# A nanobody against Streptomyces PqqD

The target is Streptomyces PqqD, a small peptide-binding protein involved in making the cofactor PQQ. The site combines a stretch of strand, neighbouring helices and a loop.

Target sequence: MNLELPGHVSVTHTDDGGVLLDESTGEYWEINQSGAAVLRMLLEGASEQEAAQALIADLRPGEISPEGAVADIRELLAQLRAAELVVTS

Starting nanobody: QVQLVESGGGLVQAGGSLRLSCAASGFTSDSYIMAWFRRAPGKEREFVAAINWDDGSTYYTDSVKGRFTISRDHAKNTVSLQMNSLRPEDTAVYYCARRRILGFGPPGEPLDYWGQGTRVTVSA

Structure prediction before any mutation:
Amino acid sequence: MNLELPGHVSVTHTDDGGVLLDESTGEYWEINQSGAAVLRMLLEGASEQEAAQALIADLRPGEISPEGAVADIRELLAQLRAAELVVTS
Amino acid sequence: QVQLVESGGGLVQAGGSLRLSCAASGFTSDSYIMAWFRRAPGKEREFVAAINWDDGSTYYTDSVKGRFTISRDHAKNTVSLQMNSLRPEDTAVYYCARRRILGFGPPGEPLDYWGQGTRVTVSA
Repeated sequence: MNLELPGHVSVTHTDDGGVLLDESTGEYWEINQSGAAVLRMLLEGASEQEAAQALIADLRPGEISPEGAVADIRELLAQLRAAELVVTS
Repeated sequence: QVQLVESGGGLVQAGGSLRLSCAASGFTSDSYIMAWFRRAPGKEREFVAAINWDDGSTYYTDSVKGRFTISRDHAKNTVSLQMNSLRPEDTAVYYCARRRILGFGPPGEPLDYWGQGTRVTVSA
């Protein structure tokens, strides 16, 4: 998928994950370390399945199923889209 | 405001059963992992069981498999832990938690939530 940040949205990395800032409104959101890693992979052109595999590899065995990981990534994307922090081209 | 309130703890004889309940309020319909953790006296907190709020998938630590069952009730916004065949080593304070594996939200909102805990004591 061709996921992008709009030009007015920036991501700043922190020890605990990251901050997404909407520079046009001054609003910001927090994202945890795993969420930030997934977002970065998707912005670099990875598929949802590729990002899910990376997520599973970073977790303890059995914390999430492959199907659950894909579903969680899709939910994260839905939240980011609803906040107007990402677009698909 | 998100709140988690545990109940159902108590004193029970070895081999007995208890059912813990966790009432959740203030949650949205986001994807969540609801979990139980426990802390025994003098030990670090350890994972017990988890359930995906949406699809009902469950995961258990090895020491409780076959004895404990986690479940959720969407209508009541509750998560329960049925604990059977209790052993003295199950003695602990049990905590309900909501975890976001991929956490995202507005500032000031915790990405993980914890209850205050409910005590379970299993006597020999």

All structures are computed, and every verdict on binding comes from prediction rather than measurement. Numbering is sequential along each chain, with no antibody scheme. Changed residues belong to the nanobody, and their contact partners to the target.

## CDR3 and CDR1 against the strand and helices

The first mutant combines R100S and I101N in CDR3. Both original backbones hydrogen-bond to target Asn32; Arg100 also bonds to Gln79, while Ile101 lies against Leu55, Leu59 and Ile64. The mutant is predicted to bind less tightly than the start, which remains the working design. No reliable pose emerges, but polar asparagine probably suits that greasy patch poorly.

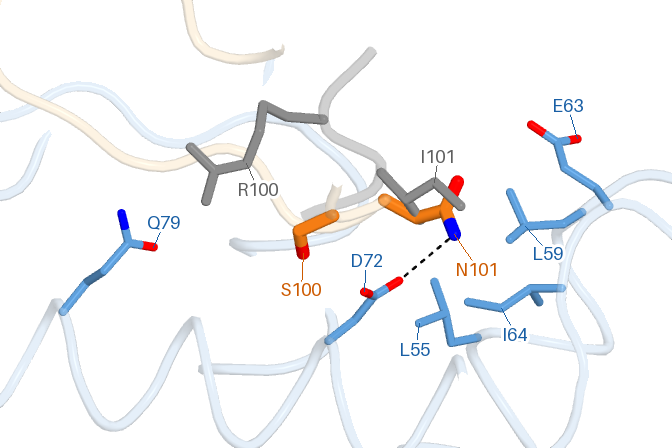
R100S and I101N near target Leu55, Leu59, Ile64 and Gln79, with old side chains gray, new ones orange and target residues blue. Each close-up shows one of several predicted models, with close polar atoms joined by dashes; the text follows the consensus of the predictions, so the two can differ.

Next come R99H and F104W. Arg99 pairs with target Glu63 but sits near like-charged Arg60; Phe104 nestles among Trp29, Ile31, Leu76, Gln79, Leu80 and Leu85. Predicted affinity stays about level with the working design, and neither change is kept. His99 has no steady partner, while Trp104 retains the packing and hydrogen-bonds to Gln79, so gains and losses may cancel.

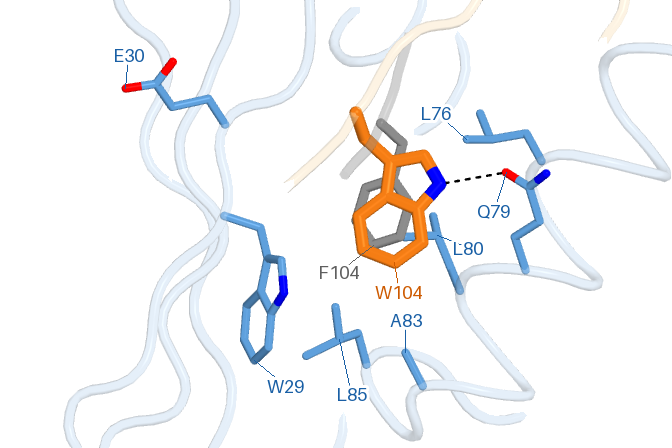
F104W among target Trp29, Leu76, Gln79 and Leu80.

S31R changes a CDR1 serine touching target Glu75, and P107A a CDR3 proline resting on Tyr28. Computed binding is far stronger, and both enter the working design. Arg31 lies along Ala71 and Glu75 and forms a salt bridge with Asp72. Ala107, with the amide hydrogen proline lacks, adds a backbone bond to Tyr28. Either could explain the gain.

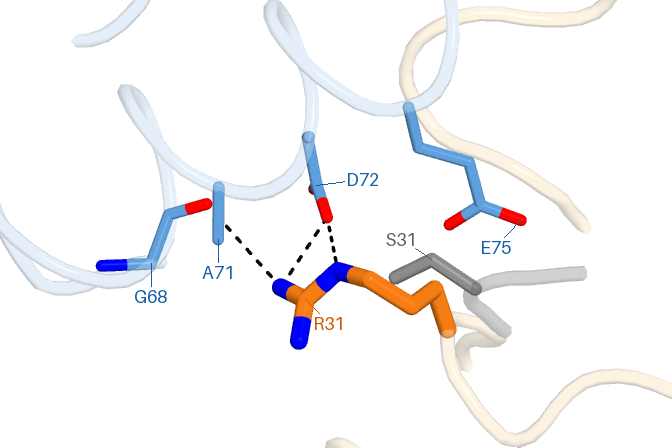
S31R beside target Ala71, Asp72 and Glu75.

R100Q and G105S alter residues whose backbones bond to target Asn32 and Glu30, respectively. Binding is expected to be neither stronger nor weaker, and the working design stands. Both bonds persist, presumably because neither needs a particular side chain.

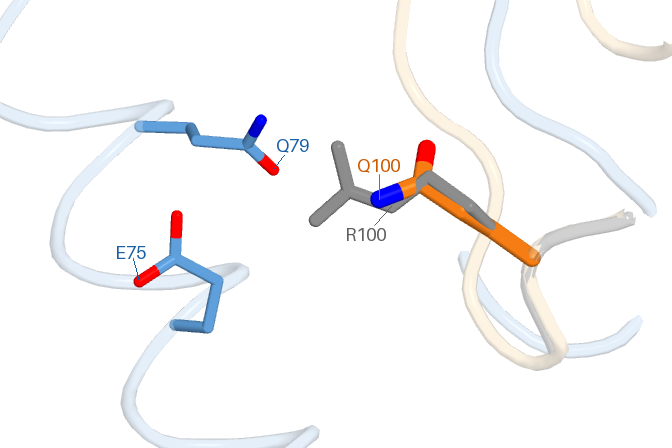
R100Q near target Glu75 and Gln79.

R31S replaces the arginine paired with target Asp72, while G105R replaces the glycine bonded to Glu30. Modelling suggests poorer binding. Arg105 keeps the backbone bond, but Ser31 offers Asp72 only a hydrogen bond, and nanobody Asp54 now sits near that acid. Nanobody Leu111 also leaves Glu30 and Ile31, so charge and packing may both suffer.

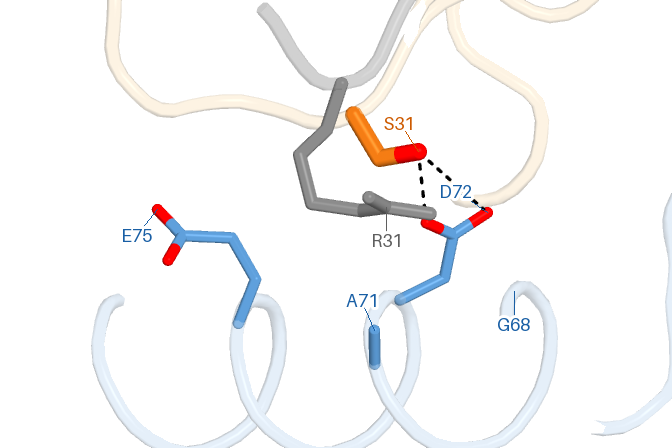
R31S facing target Ala71, Asp72 and Glu75.

F104Q and A107R change the ring between target Trp29 and Leu76 and the alanine on Tyr28. This mutant is predicted to bind far less tightly. It cannot be placed confidently; stripping the ring from a hydrophobic pocket is a plausible cause, though Arg107 may contribute.

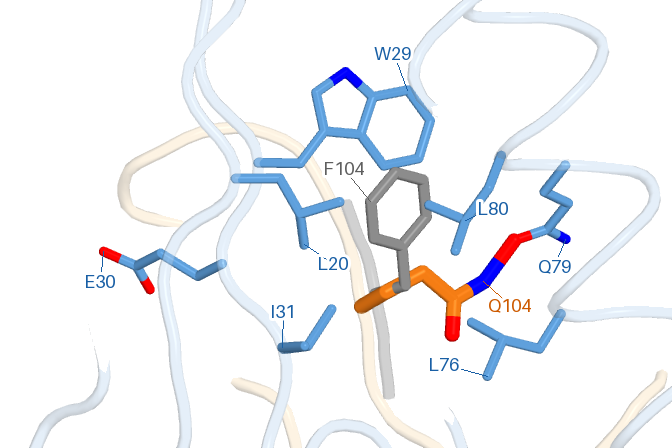
F104Q among target Trp29, Ile31, Leu76 and Leu80.

L102F comes with G103T. Leu102 is enclosed by target Ser34, Gly35, Val38, Leu55, Asp72, Ile73 and Leu76, and Gly103 bonds to Asn32. Against the working design, the pair sharply lowers predicted affinity. There is no dependable pose, perhaps because this snug spot cannot take extra bulk.

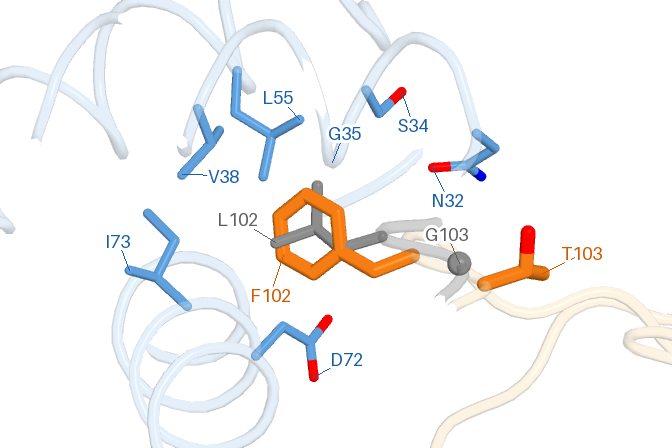
L102F and G103T near target Asn32, Gly35, Val38 and Leu55.

## The target loop and the strand edge

Y59Q changes a CDR2 tyrosine lying on target Arg60, and G105S the glycine bonded to Glu30. Modelled binding strength is higher, and both are carried forward. Gln59 hydrogen-bonds to the backbone of Pro61 and Gly62 and touches Glu63, while Ser105 simply preserves the existing bond. The contacts point to glutamine, though it is never tested alone.

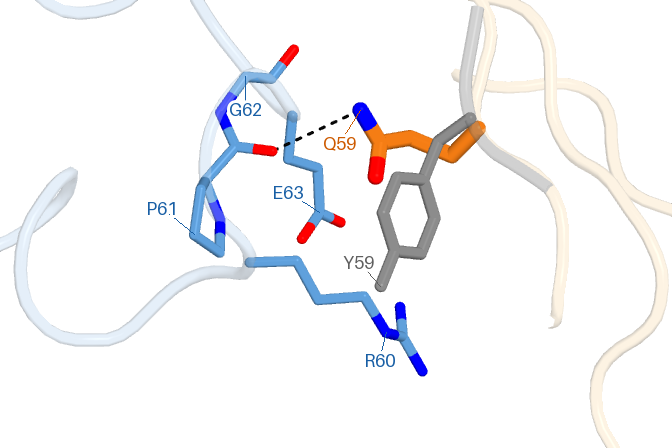
Y59Q beside target Arg60, Pro61, Gly62 and Glu63.

Q59N shortens that loop-binding glutamine, and L111Y replaces a CDR3 leucine lying across target Glu30, Ile31 and Asn32. The expected effect is much weaker binding. With no trustworthy pose, short reach at 59 and crowding at 111 are only guesses.

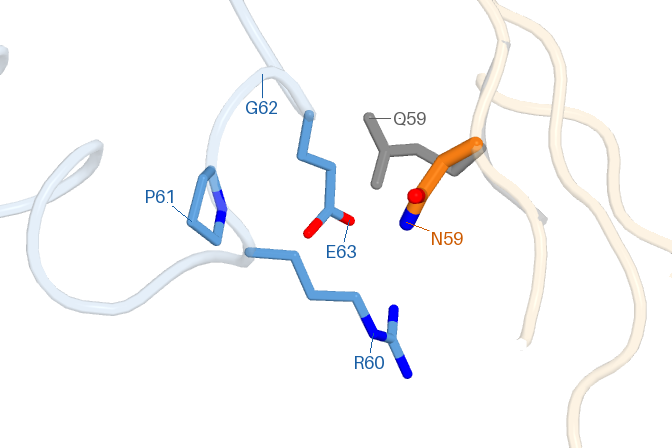
Q59N, laid onto the earlier design's pose, near target Pro61 and Gly62.

P106E and L111T alter the proline against target Trp29 and the same strand-covering leucine. The calculation suggests far poorer binding. Again the pose is unresolved, but making two nonpolar contacts polar probably costs packing.

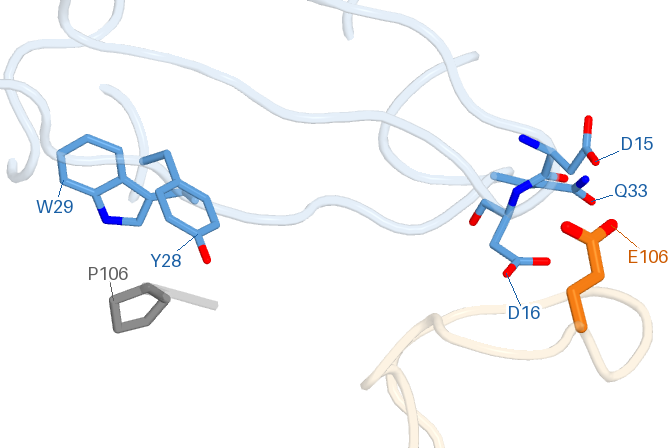
P106E, laid onto the earlier design's pose, near target Asp15, Asp16 and Trp29.

S105D alone changes the serine whose backbone pairs with target Glu30. The mutant is predicted to bind far less tightly. The bond survives, so the contacts do not explain the loss; repulsion between aspartate and Glu30 is a reasonable inference.

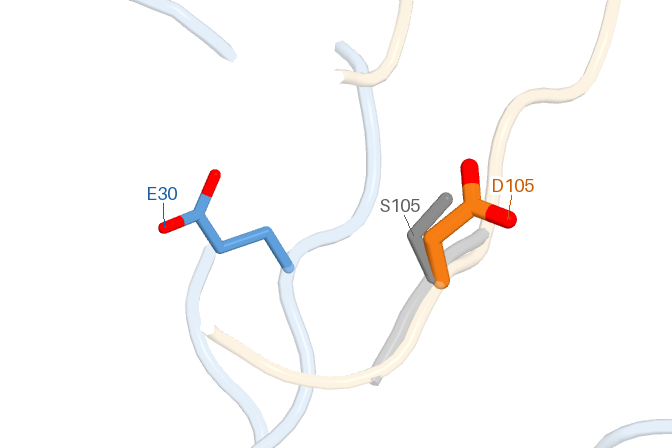
S105D next to target Glu30.

S105R changes that serine again, alongside R31S; Arg31 currently bridges to target Asp72 and Glu75 and bonds to the Gly68 backbone. Computed affinity falls far below the working design's. Arg105 gains a salt bridge with Glu30, but Ser31 only grazes Asp72, and nanobody Leu102 loses Val38. The new bridge apparently cannot repay those losses.

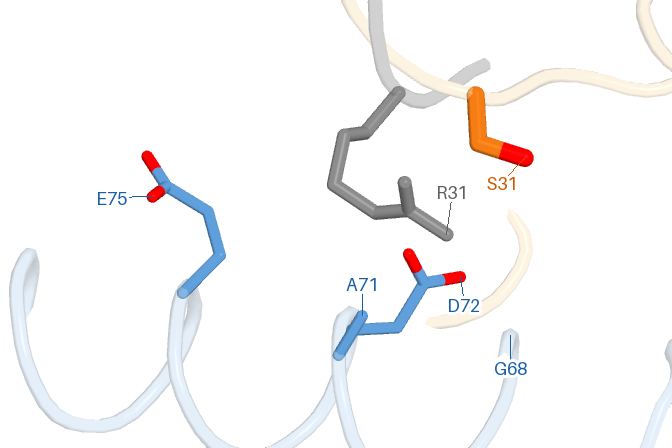
R31S beside target Gly68, Asp72 and Glu75.

L111Y by itself replaces the leucine over target Glu30, Ile31 and Asn32. Predicted binding strength is much lower. No convincing pose results, and the ring may simply not fit. This change could thus account for the earlier loss with Q59N.

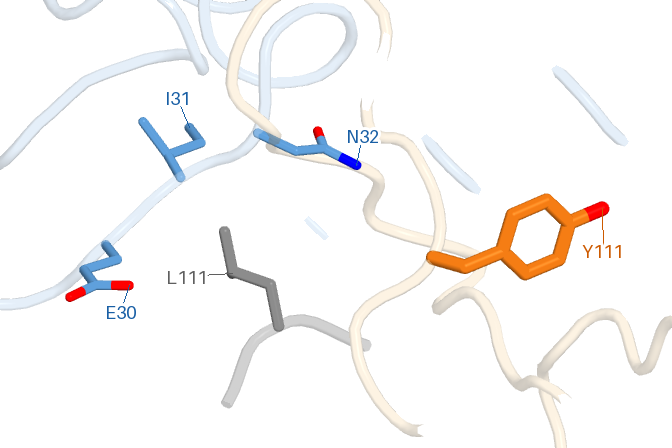
L111Y, laid onto the earlier design's pose, by target Glu30, Ile31 and Asn32.

## The rim and the hydrophobic pockets

D55H changes a CDR2 aspartate that just brushes target Ser65, and F104W the ring beside Trp29. Binding is expected to weaken. His55 only skims Ile64 and Ser65, Trp104 adds Ala83 and a bond to Gln79, and nanobody Arg31 loses its Gly68 bond. Tryptophan's earlier tolerance casts suspicion on histidine, without proving it responsible.

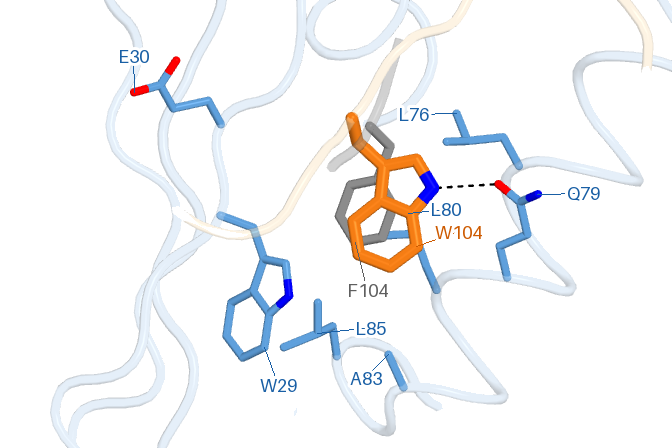
F104W among target Trp29, Gln79, Ala83 and Leu85.

D55E lengthens the same aspartate near target Ser65 by one carbon. Modelling suggests better binding, and it joins the working design. Glu55 rests on Ser65 and hydrogen-bonds to its side chain and to the backbones of Ser65 and Gly68, probably thanks to the extra reach. Nanobody Ser57 gains a bond to the Glu63 backbone, although Arg31 gives up its Glu75 salt bridge.

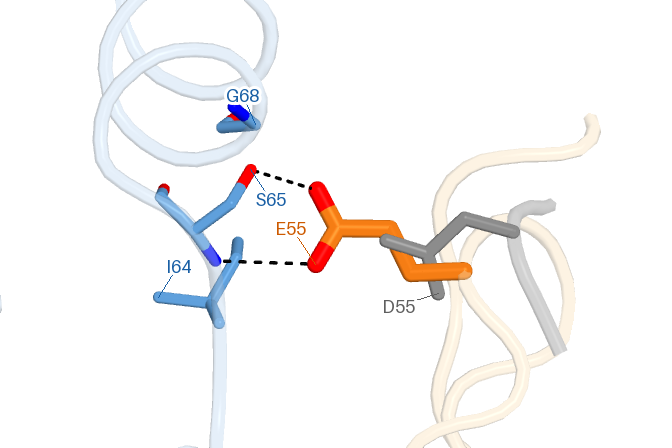
D55E beside target Ile64, Ser65 and Gly68.

L102G and G103A change the leucine sunk between the target helices and the glycine bonded to Asn32. This mutant is predicted to bind far less tightly. Ala103 keeps its bonds, but Gly102 makes only a backbone bond to Ser34, and nanobody Ile101 loses Asn32. The emptied pocket is the likeliest cause.

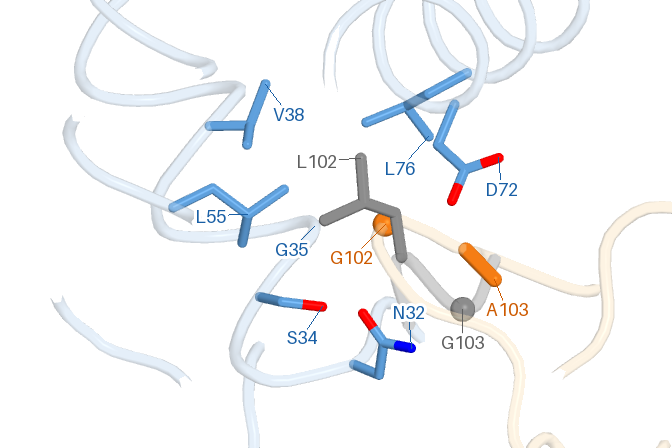
L102G and G103A near target Asn32, Ser34, Val38 and Leu76.

F104Y and L111T alter the ring in the target's Trp29 pocket and the leucine on the adjoining strand. Relative to the working design, they lower predicted affinity. Tyr104 loses Ile31, Leu80 and Leu85, and Thr111 scarcely reaches Glu30. Hydroxyl groups seem a poor trade for nonpolar packing here.

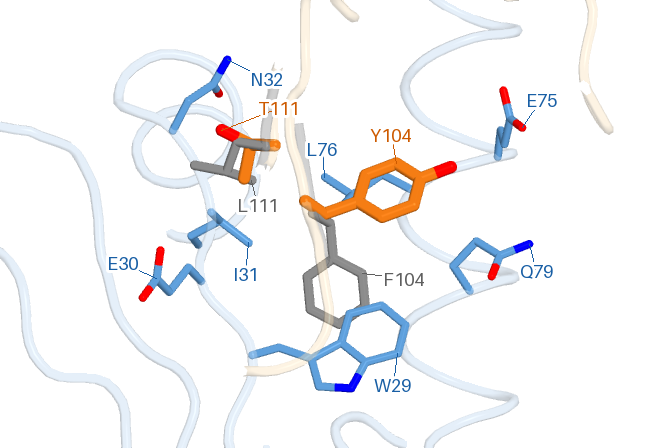
F104Y and L111T near target Trp29, Glu30, Ile31 and Leu76.

R31H replaces the arginine paired with target Asp72, and P106Y the proline on Trp29. Computed binding strength is lower. Tyr106 touches Glu27 as well as Trp29, but His31 trades the salt bridge for a hydrogen bond and loses Gly68. Shorter and mostly neutral, histidine probably matches this acidic helix less well.

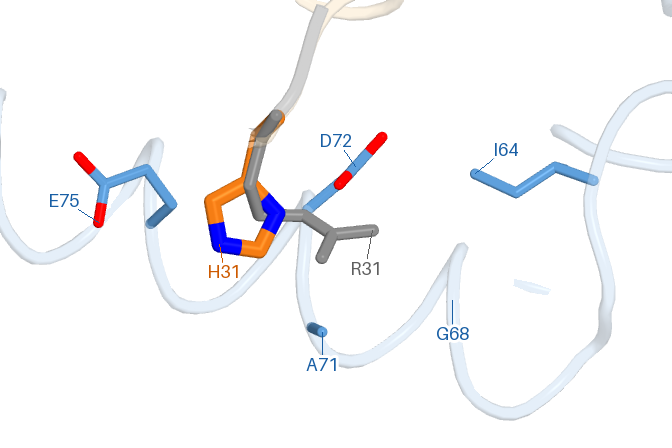
R31H facing target Gly68, Ala71, Asp72 and Glu75.

## The whole interface

The best design in the series carries S31R, D55E, Y59Q, G105S and P107A. Its interface is modelled with confidence, and it is predicted to bind far more tightly than the start.

Final nanobody: QVQLVESGGGLVQAGGSLRLSCAASGFTSDRYIMAWFRRAPGKEREFVAAINWDEGSTQYTDSVKGRFTISRDHAKNTVSLQMNSLRPEDTAVYYCARRRILGFSPAGEPLDYWGQGTRVTVSA

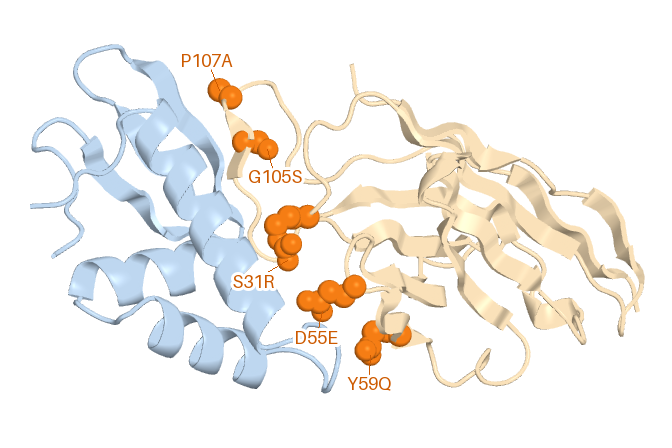
The final complex, with the target pale blue, the nanobody pale orange and side chains that differ from the start as orange spheres.

The predictions favor a hydrophobic CDR3 core: Ile101 and Leu102 against the target helices and adjoining loop, Phe104 in the Trp29 pocket, and Pro106 and Leu111 on the strand. Small residues at nanobody positions 103, 105 and 107 supply backbone bonds to target Asn32, Glu30 and Tyr28. Around this core, they favor long polar side chains: Arg31 against the acidic helix, Glu55 reaching Ser65 and, less certainly, Gln59, which ends up resting on Arg60.

They disfavor aspartate at 105 and tyrosine at 111, each tested alone. Paired changes also argue against losing Arg31, resizing Leu102, or putting polar groups at 101, 104 or 111.